The target is Stage V sporulation protein G from Fibrobacter.

Target sequence: MNYMTMKKAELVAKINELESSINNGNKAAAFDCLSVTNVQVFPFKEGPSIGHMKGLAVVVLNDQMMIRGLRIMDGENGLYVGYPNDPFYKGEDFRCICNPITRLLREHIETCVLEKYQAAIAA

Starting antibody Fv, numbered sequentially along each chain: VH: QVQLVQSGAEVKKPGASVKVSCKASGYTSTKYGVEWVRQAPRQGLEWMGEIFSVEDFIRLNQKFKDRVTMTRDTSTSTVYMELSSLRSEDTAVYYCARGDVMEPDLYWGQGTLVTVSS VL: DIVMTQTPLSLSVTPGQPASISCRSSQSLRGSKGKNYLYWYLHKPGQPPQLLIYEASKRLSGVPDRFSGSGSGTDFTLKISRVEAEDVGVYYCMQGGEEQKTFGGGTKVEIK

Co-folded model of the target and the binder:
């Protein structure tokens, strides 16, 4: 959200909205929503590479939690985000050390990462 | 063109480490990844891992994850693969490979024989 | 890990005759836009491996046009339209469809 471009009336309305949110919630209730507040992508540029992995990403949630080791992958239905493996898991199936467990959060993270990735490879 | 020259053959005892170098000659860029493949006697090819062009990110065959390290020295256009805690089954010829801007795995090193014996 | 199964294990071919090698993966190797992350290598005695075909069907520069790759998903084929003496060696498929890359067991091609 970019407050620097808002008109005065819009800023006042936004301030009132934010104050109401603070007054109505407690800290437990205020953590109902996770959002991506920063993204960094590292495309594997230059020529065809071996395999379907196209780059790496890092995201920050709510300016409070950083997740490193996100993979940008090429699947049948287009690019998607893979999550880092659990290095201590020894089972035969795949297990991530960290991943979203709701569809809405997964889609939000993917949108942010892939938009940044597309912009990075277009430059 | 690009040519990859690997370090010479090595004889090691079980439990030791070996560090194999792969130096690119000719005009080269650090933008390309290097992958490592080995072949033990009377066996097929086995992928060991790769070091990517970006942030020296490393992807390793899970079989060797705790025993393999890969590094890059951009000033000498050299990539290193170090295998520790050597066992007799690590006896193999080790190869490095890289692509160019158009095609993957176009260039291969000549191979480095590592023999592990007591 | 994705398991790669090659058939046959070995192949004796009369010079000038075609050869065909099959590779099957335990999981789909499809990417977007018709890509398949399947690779064919040749390992001749006394030489490093060489890549022949990348992304299932793309021939590497310098590879003769008698080599062709085809297939999609889990089933892939390497064809040599006319086998020559220089084609002797062990052929490997390799998958790049997951983080862990794996080779097939190999197919030895010999001249009768």

Every structure and outcome here comes from a computed prediction of the interface, not from measurement.

Q: Light Leu60, in CDR-L2, has no stable contact with the target. What does swapping leucine 60 to phenylalanine do?

A: It brings a large predicted gain and becomes the baseline, the design that later swaps build on. The ring rests against target Pro48, probably reaching a surface that leucine cannot. The pose also shifts: several contacts with target Ile50 go, while heavy Glu55 forms a salt bridge with target Arg68.

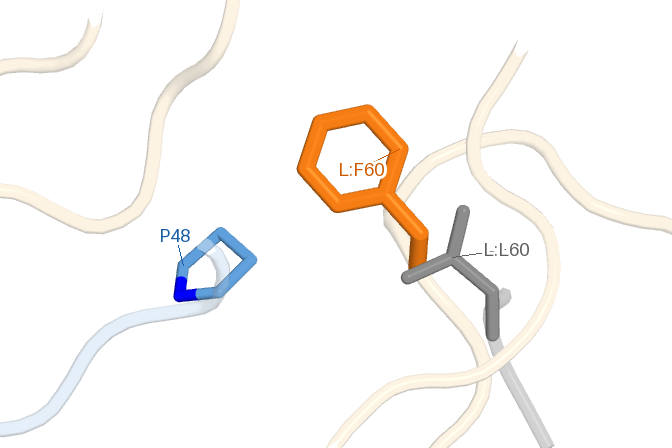
Light leucine 60 to phenylalanine beside target Pro48, with the old side chain gray, the new one orange and the target blue. These views use one predicted model apiece and draw its polar contacts as dashes; the text counts only contacts that most of the models share.

Q: Light Glu99, in CDR-L3, forms a salt bridge with target Arg71. How does glutamate 99 to threonine fare?

A: It ranks worse, so glutamate stays. Threonine meets target Phe94 instead, which apparently does not make up for the lost charge pair.

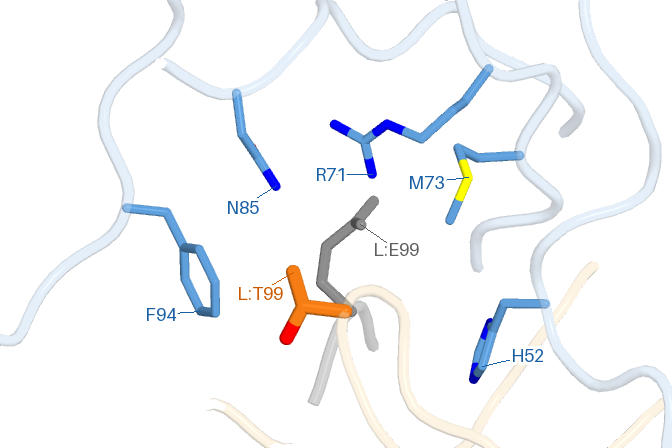
Light glutamate 99 to threonine, with target Arg71, Met73 and Phe94.

Q: Starting from that same salt bridge, what about light glutamate 99 to glycine?

A: This also underperforms the baseline in silico. Glycine makes no lasting contact, and its neighbors lose backbone hydrogen bonds to target His52. Both rounds suggest that this position needs an acid facing target Arg71.

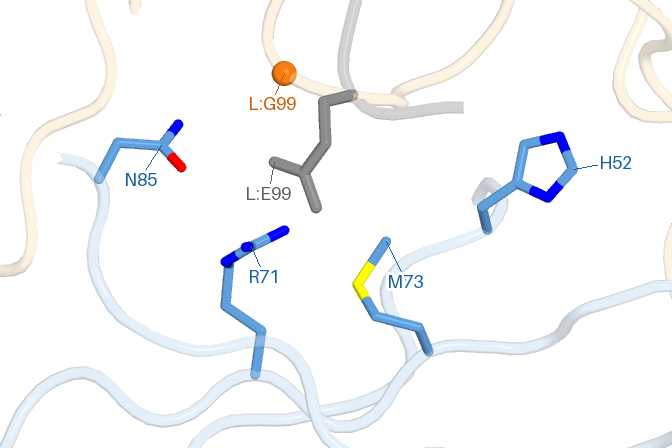
Light glutamate 99 to glycine, with target His52 and Arg71.

Q: Light Gly96, in CDR-L3, shares a backbone hydrogen bond with target His52. What follows from glycine 96 to tyrosine?

A: The result is a predicted loss, and glycine stays. Tyrosine keeps the bond and adds packing against target Ile50, Gly51 and His52. The contacts do not clearly explain the loss, though the ring may crowd this loop.

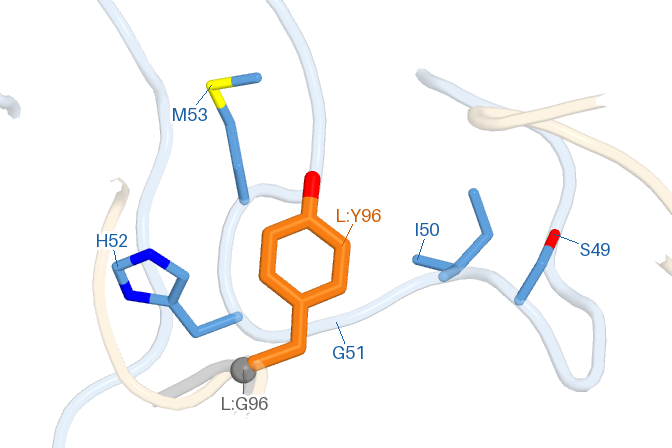
Light glycine 96 to tyrosine, with target Ile50, Gly51 and His52.

Q: Heavy Asp100, in CDR-H3, only grazes target Ser49 and Ile50. How does aspartate 100 to serine compare?

A: It outperforms the baseline in silico and is carried forward. Serine just brushes target Glu46 and Gly47, but heavy Val101, Met102 and Glu103 gain backbone hydrogen bonds with target Glu46. Removing a negative charge may let the loop approach this acidic spot.

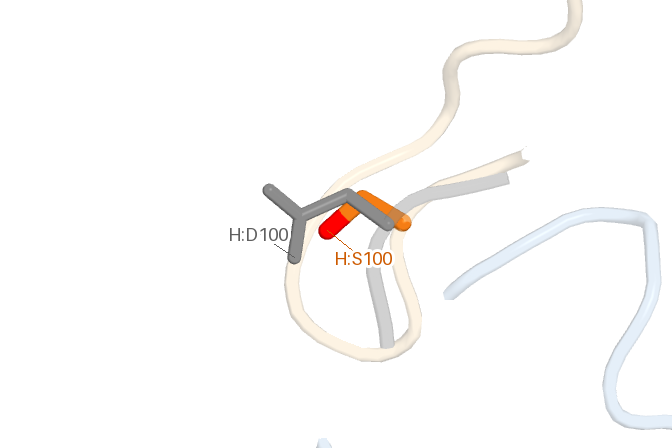
Heavy aspartate 100 to serine, with no target residue near enough to draw.

Q: Heavy Val101 lies against target Phe44 and Ile50 and bonds to the backbone of target Lys45 and Glu46. What happens with valine 101 to tyrosine?

A: The design ranks worse and is set aside. Tyrosine touches the same hydrophobic residues, but CDR-H3 loses its backbone bonds to target Glu46. The larger side chain probably fits this space less well.

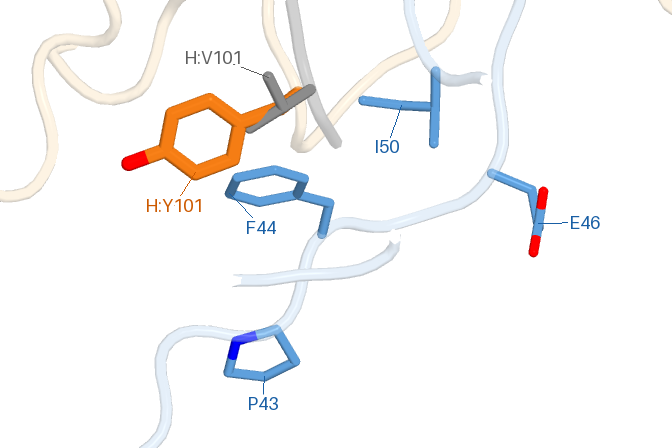
Heavy valine 101 to tyrosine, with target Phe44, Glu46 and Ile50.

Q: Heavy Glu103, in the same loop, pairs backbone to backbone with target Glu46. What does glutamate 103 to lysine do?

A: It causes a large predicted loss, so the baseline holds. Lysine finds no steady partner, the loop's backbone bonds to target Glu46 disappear, and heavy Val101 leaves target Ile50. Although lysine might seem suited to an acidic neighbor, the original contact uses the backbone, and reversing the charge may unsettle the loop.

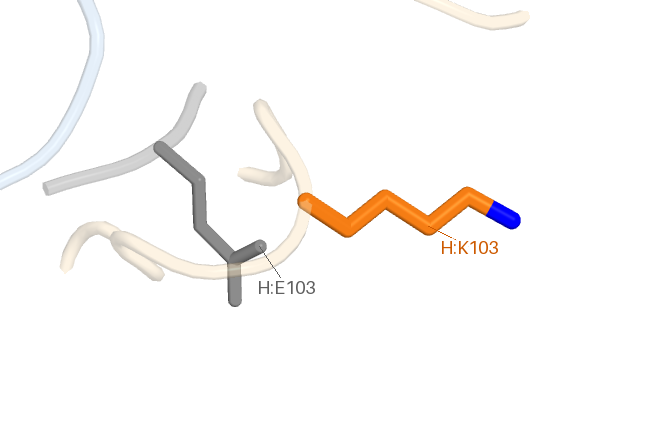
Heavy glutamate 103 to lysine, with the old binder laid onto the new pose.

Q: Light Gly31, in CDR-L1, skims target Asp74, Gly75 and Glu76. How does glycine 31 to lysine fare?

A: It ranks about the same and is not kept. Lysine settles against target Asp74 and Gly75 while light Arg30 loses its packing with target Glu76, perhaps an even trade.

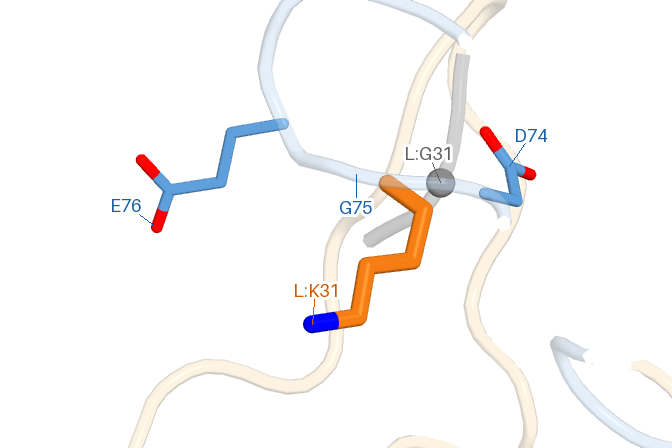
Light glycine 31 to lysine, with target Asp74, Gly75 and Glu76.

Q: Heavy Gly33, in CDR-H1, has no consistent target contact. What comes of glycine 33 to valine?

A: It ranks better and joins the baseline. Valine only brushes target Ser49, so the benefit may be indirect. Heavy Arg59 gains a hydrogen bond to target His52, heavy Gln62 meets target Phe94, and light Lys35 pairs with target Glu46. CDR-H3 gives up its backbone bonds to that glutamate, so losing them is unlikely to explain the earlier losses by itself.

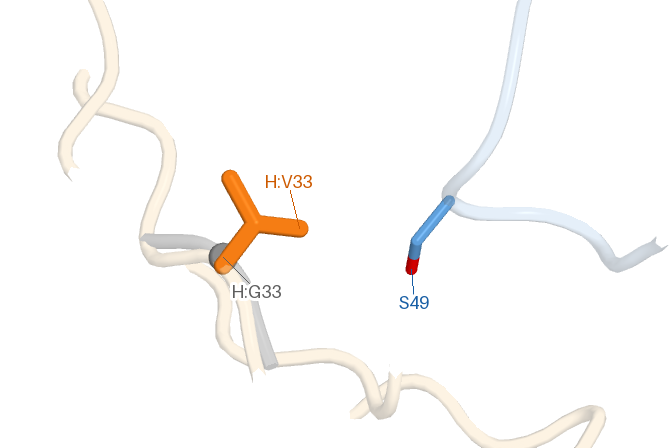
Heavy glycine 33 to valine, with target Ser49.

Q: Light Gln100, in CDR-L3, leans on target Phe94. What is the effect of glutamine 100 to glycine?

A: The ranking hardly moves, and glutamine stays. The contact vanishes, while light Glu98 gains contacts with target His52 and Arg71. The glutamine side chain seems dispensable.

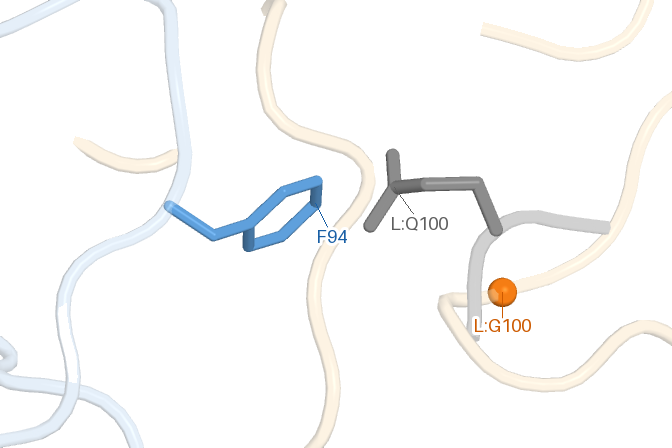
Light glutamine 100 to glycine, with target Phe94.

Q: Heavy Phe52, in CDR-H2, sits against target Phe44 and Met53. How does phenylalanine 52 to proline compare?

A: It ranks far worse and is dropped. Proline touches target Leu56 instead, heavy Val54 loses target Phe44 and Leu56, and heavy Glu55 loses target Phe42. Removing the ring and constraining the backbone probably disrupts the loop's fit across this hydrophobic patch.

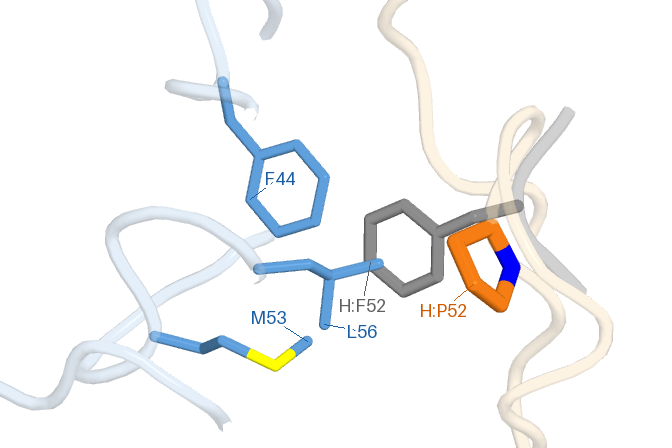
Heavy phenylalanine 52 to proline, with target Phe44, Met53 and Leu56.

Q: Heavy Val101 still contacts target Phe44, Ile50 and the backbone of Lys45. What about valine 101 to threonine?

A: The two are about level in silico, and valine remains. Threonine has a similar branched shape and keeps those contacts. Set beside the tyrosine round, this suggests that size matters more here than strict hydrophobicity.

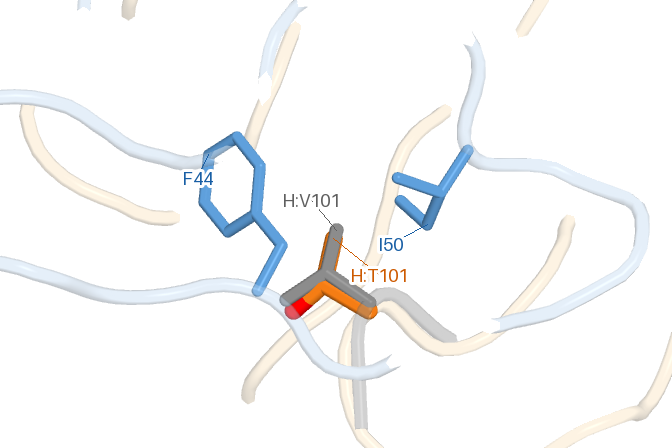
Heavy valine 101 to threonine, with target Phe44 and Ile50.

Q: Light Ser32, in CDR-L1, hydrogen bonds to target Asp74 and the backbone of Gly75. What does serine 32 to proline do?

A: It underperforms by a wide margin in silico, so serine stays. Proline lies against target Asp74, Gly75, Glu76 and Gly78, but the hydrogen bonds are gone, as is the salt bridge from light Arg30 to target Glu76. The likely cause is that proline has neither a hydroxyl nor a backbone NH to donate.

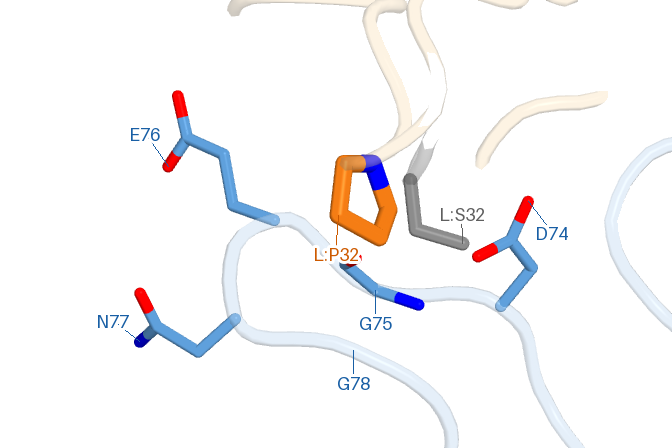
Light serine 32 to proline, with target Asp74 through Gly78.

Q: Heavy Phe57, in CDR-H2, contacts target Met53, Leu56 and Arg71. How does phenylalanine 57 to tyrosine fare?

A: There is no clear predicted change, and the baseline stands. Tyrosine keeps those contacts, reaches target Gly69 and hydrogen bonds to target Arg71. The shared ring probably does the useful work.

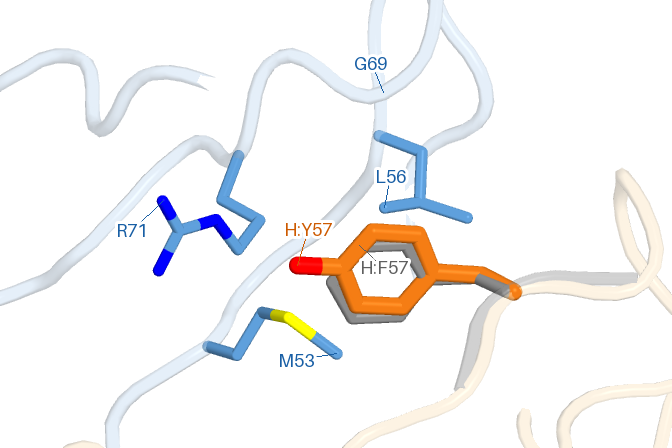
Heavy phenylalanine 57 to tyrosine, with target Met53, Leu56, Gly69 and Arg71.

Q: Light Lys58, in CDR-L2, forms a salt bridge with target Glu46. What follows from lysine 58 to isoleucine?

A: It roughly ties with the baseline and is not adopted. Isoleucine holds no target contact, which suggests that this bridge contributes little.

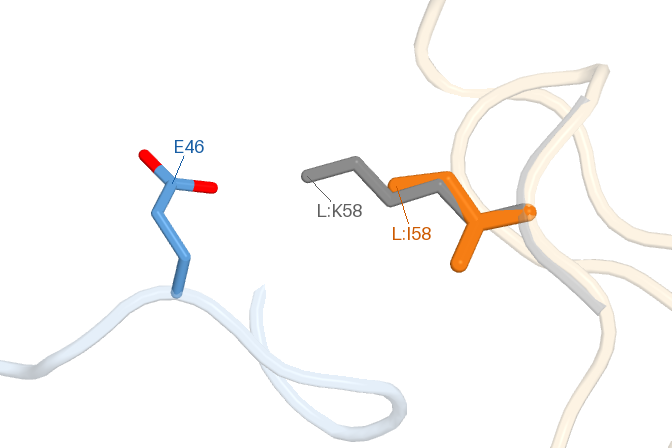
Light lysine 58 to isoleucine, with target Glu46.

Q: Light Lys35, in CDR-L1, also pairs with target Glu46. What happens with lysine 35 to valine?

A: Again the rank is much the same, and lysine stays. Valine only grazes the glutamate. Either lysine may be expendable while the other remains.

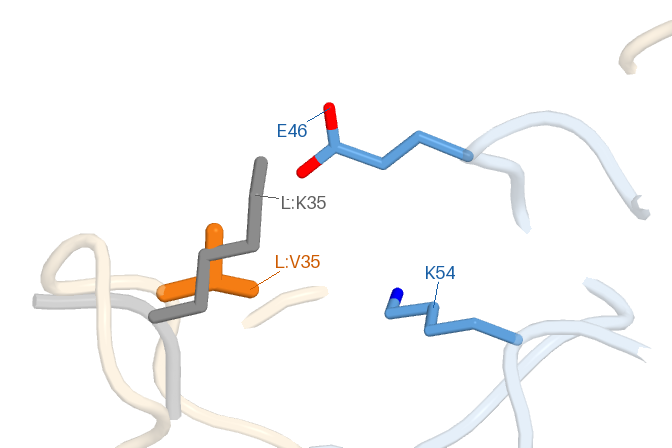
Light lysine 35 to valine, with target Glu46 and Lys54.

Q: Heavy Ser100, in CDR-H3, now lightly touches target Ser49. How does serine 100 to alanine compare?

A: It comes out about even in silico, so serine is retained. Alanine keeps the faint contact, while heavy Met102 meets target Phe44 and heavy Pro104 meets target Pro48. The earlier gain here probably comes from removing aspartate rather than adding a hydroxyl.

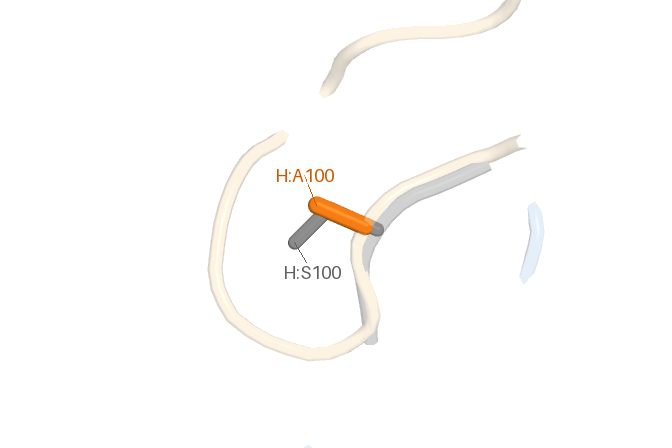
Heavy serine 100 to alanine, with no target residue near enough to draw.

The best design overall combines light leucine 60 to phenylalanine, heavy aspartate 100 to serine and heavy glycine 33 to valine. It ranks far better than the start, and its interface is predicted with confidence.

Final sequence: VH: QVQLVQSGAEVKKPGASVKVSCKASGYTSTKYVVEWVRQAPRQGLEWMGEIFSVEDFIRLNQKFKDRVTMTRDTSTSTVYMELSSLRSEDTAVYYCARGSVMEPDLYWGQGTLVTVSS VL: DIVMTQTPLSLSVTPGQPASISCRSSQSLRGSKGKNYLYWYLHKPGQPPQLLIYEASKRFSGVPDRFSGSGSGTDFTLKISRVEAEDVGVYYCMQGGEEQKTFGGGTKVEIK

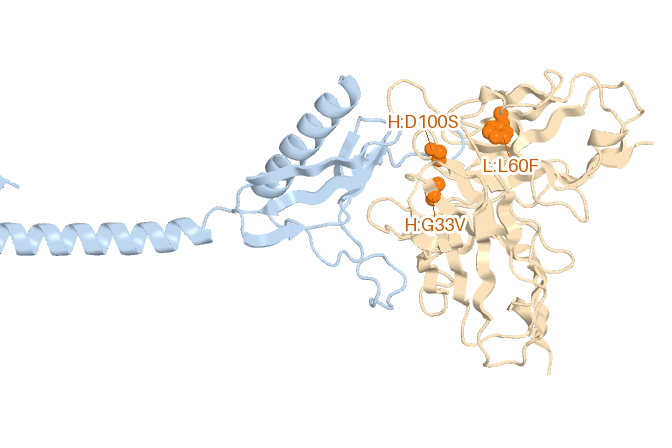
The whole final complex, with the target pale blue, the binder pale orange and the side chains that differ from the start as orange spheres.

The predictions favor a binder that covers this target's hydrophobic surfaces with aromatic rings: light Phe60 on target Pro48, heavy Phe52 on target Phe44 and Met53, and phenylalanine or tyrosine at heavy 57 on target Met53 and Leu56. They also favor polar anchors, with light Ser32 bonding to target Asp74 and Gly75, and light Glu99 pairing with target Arg71.

Along the target loop from Phe44 to His52, compact residues are otherwise preferred: valine at heavy 33, serine or alanine at heavy 100, valine or threonine at heavy 101, and glycine at light 96. Light positions 31, 35, 58 and 100 each tolerate the swap tried. The predictions argue against proline at heavy 52 or light 32, tyrosine at heavy 101 or light 96, aspartate at heavy 100, lysine at heavy 103, and removing the acid at light 99.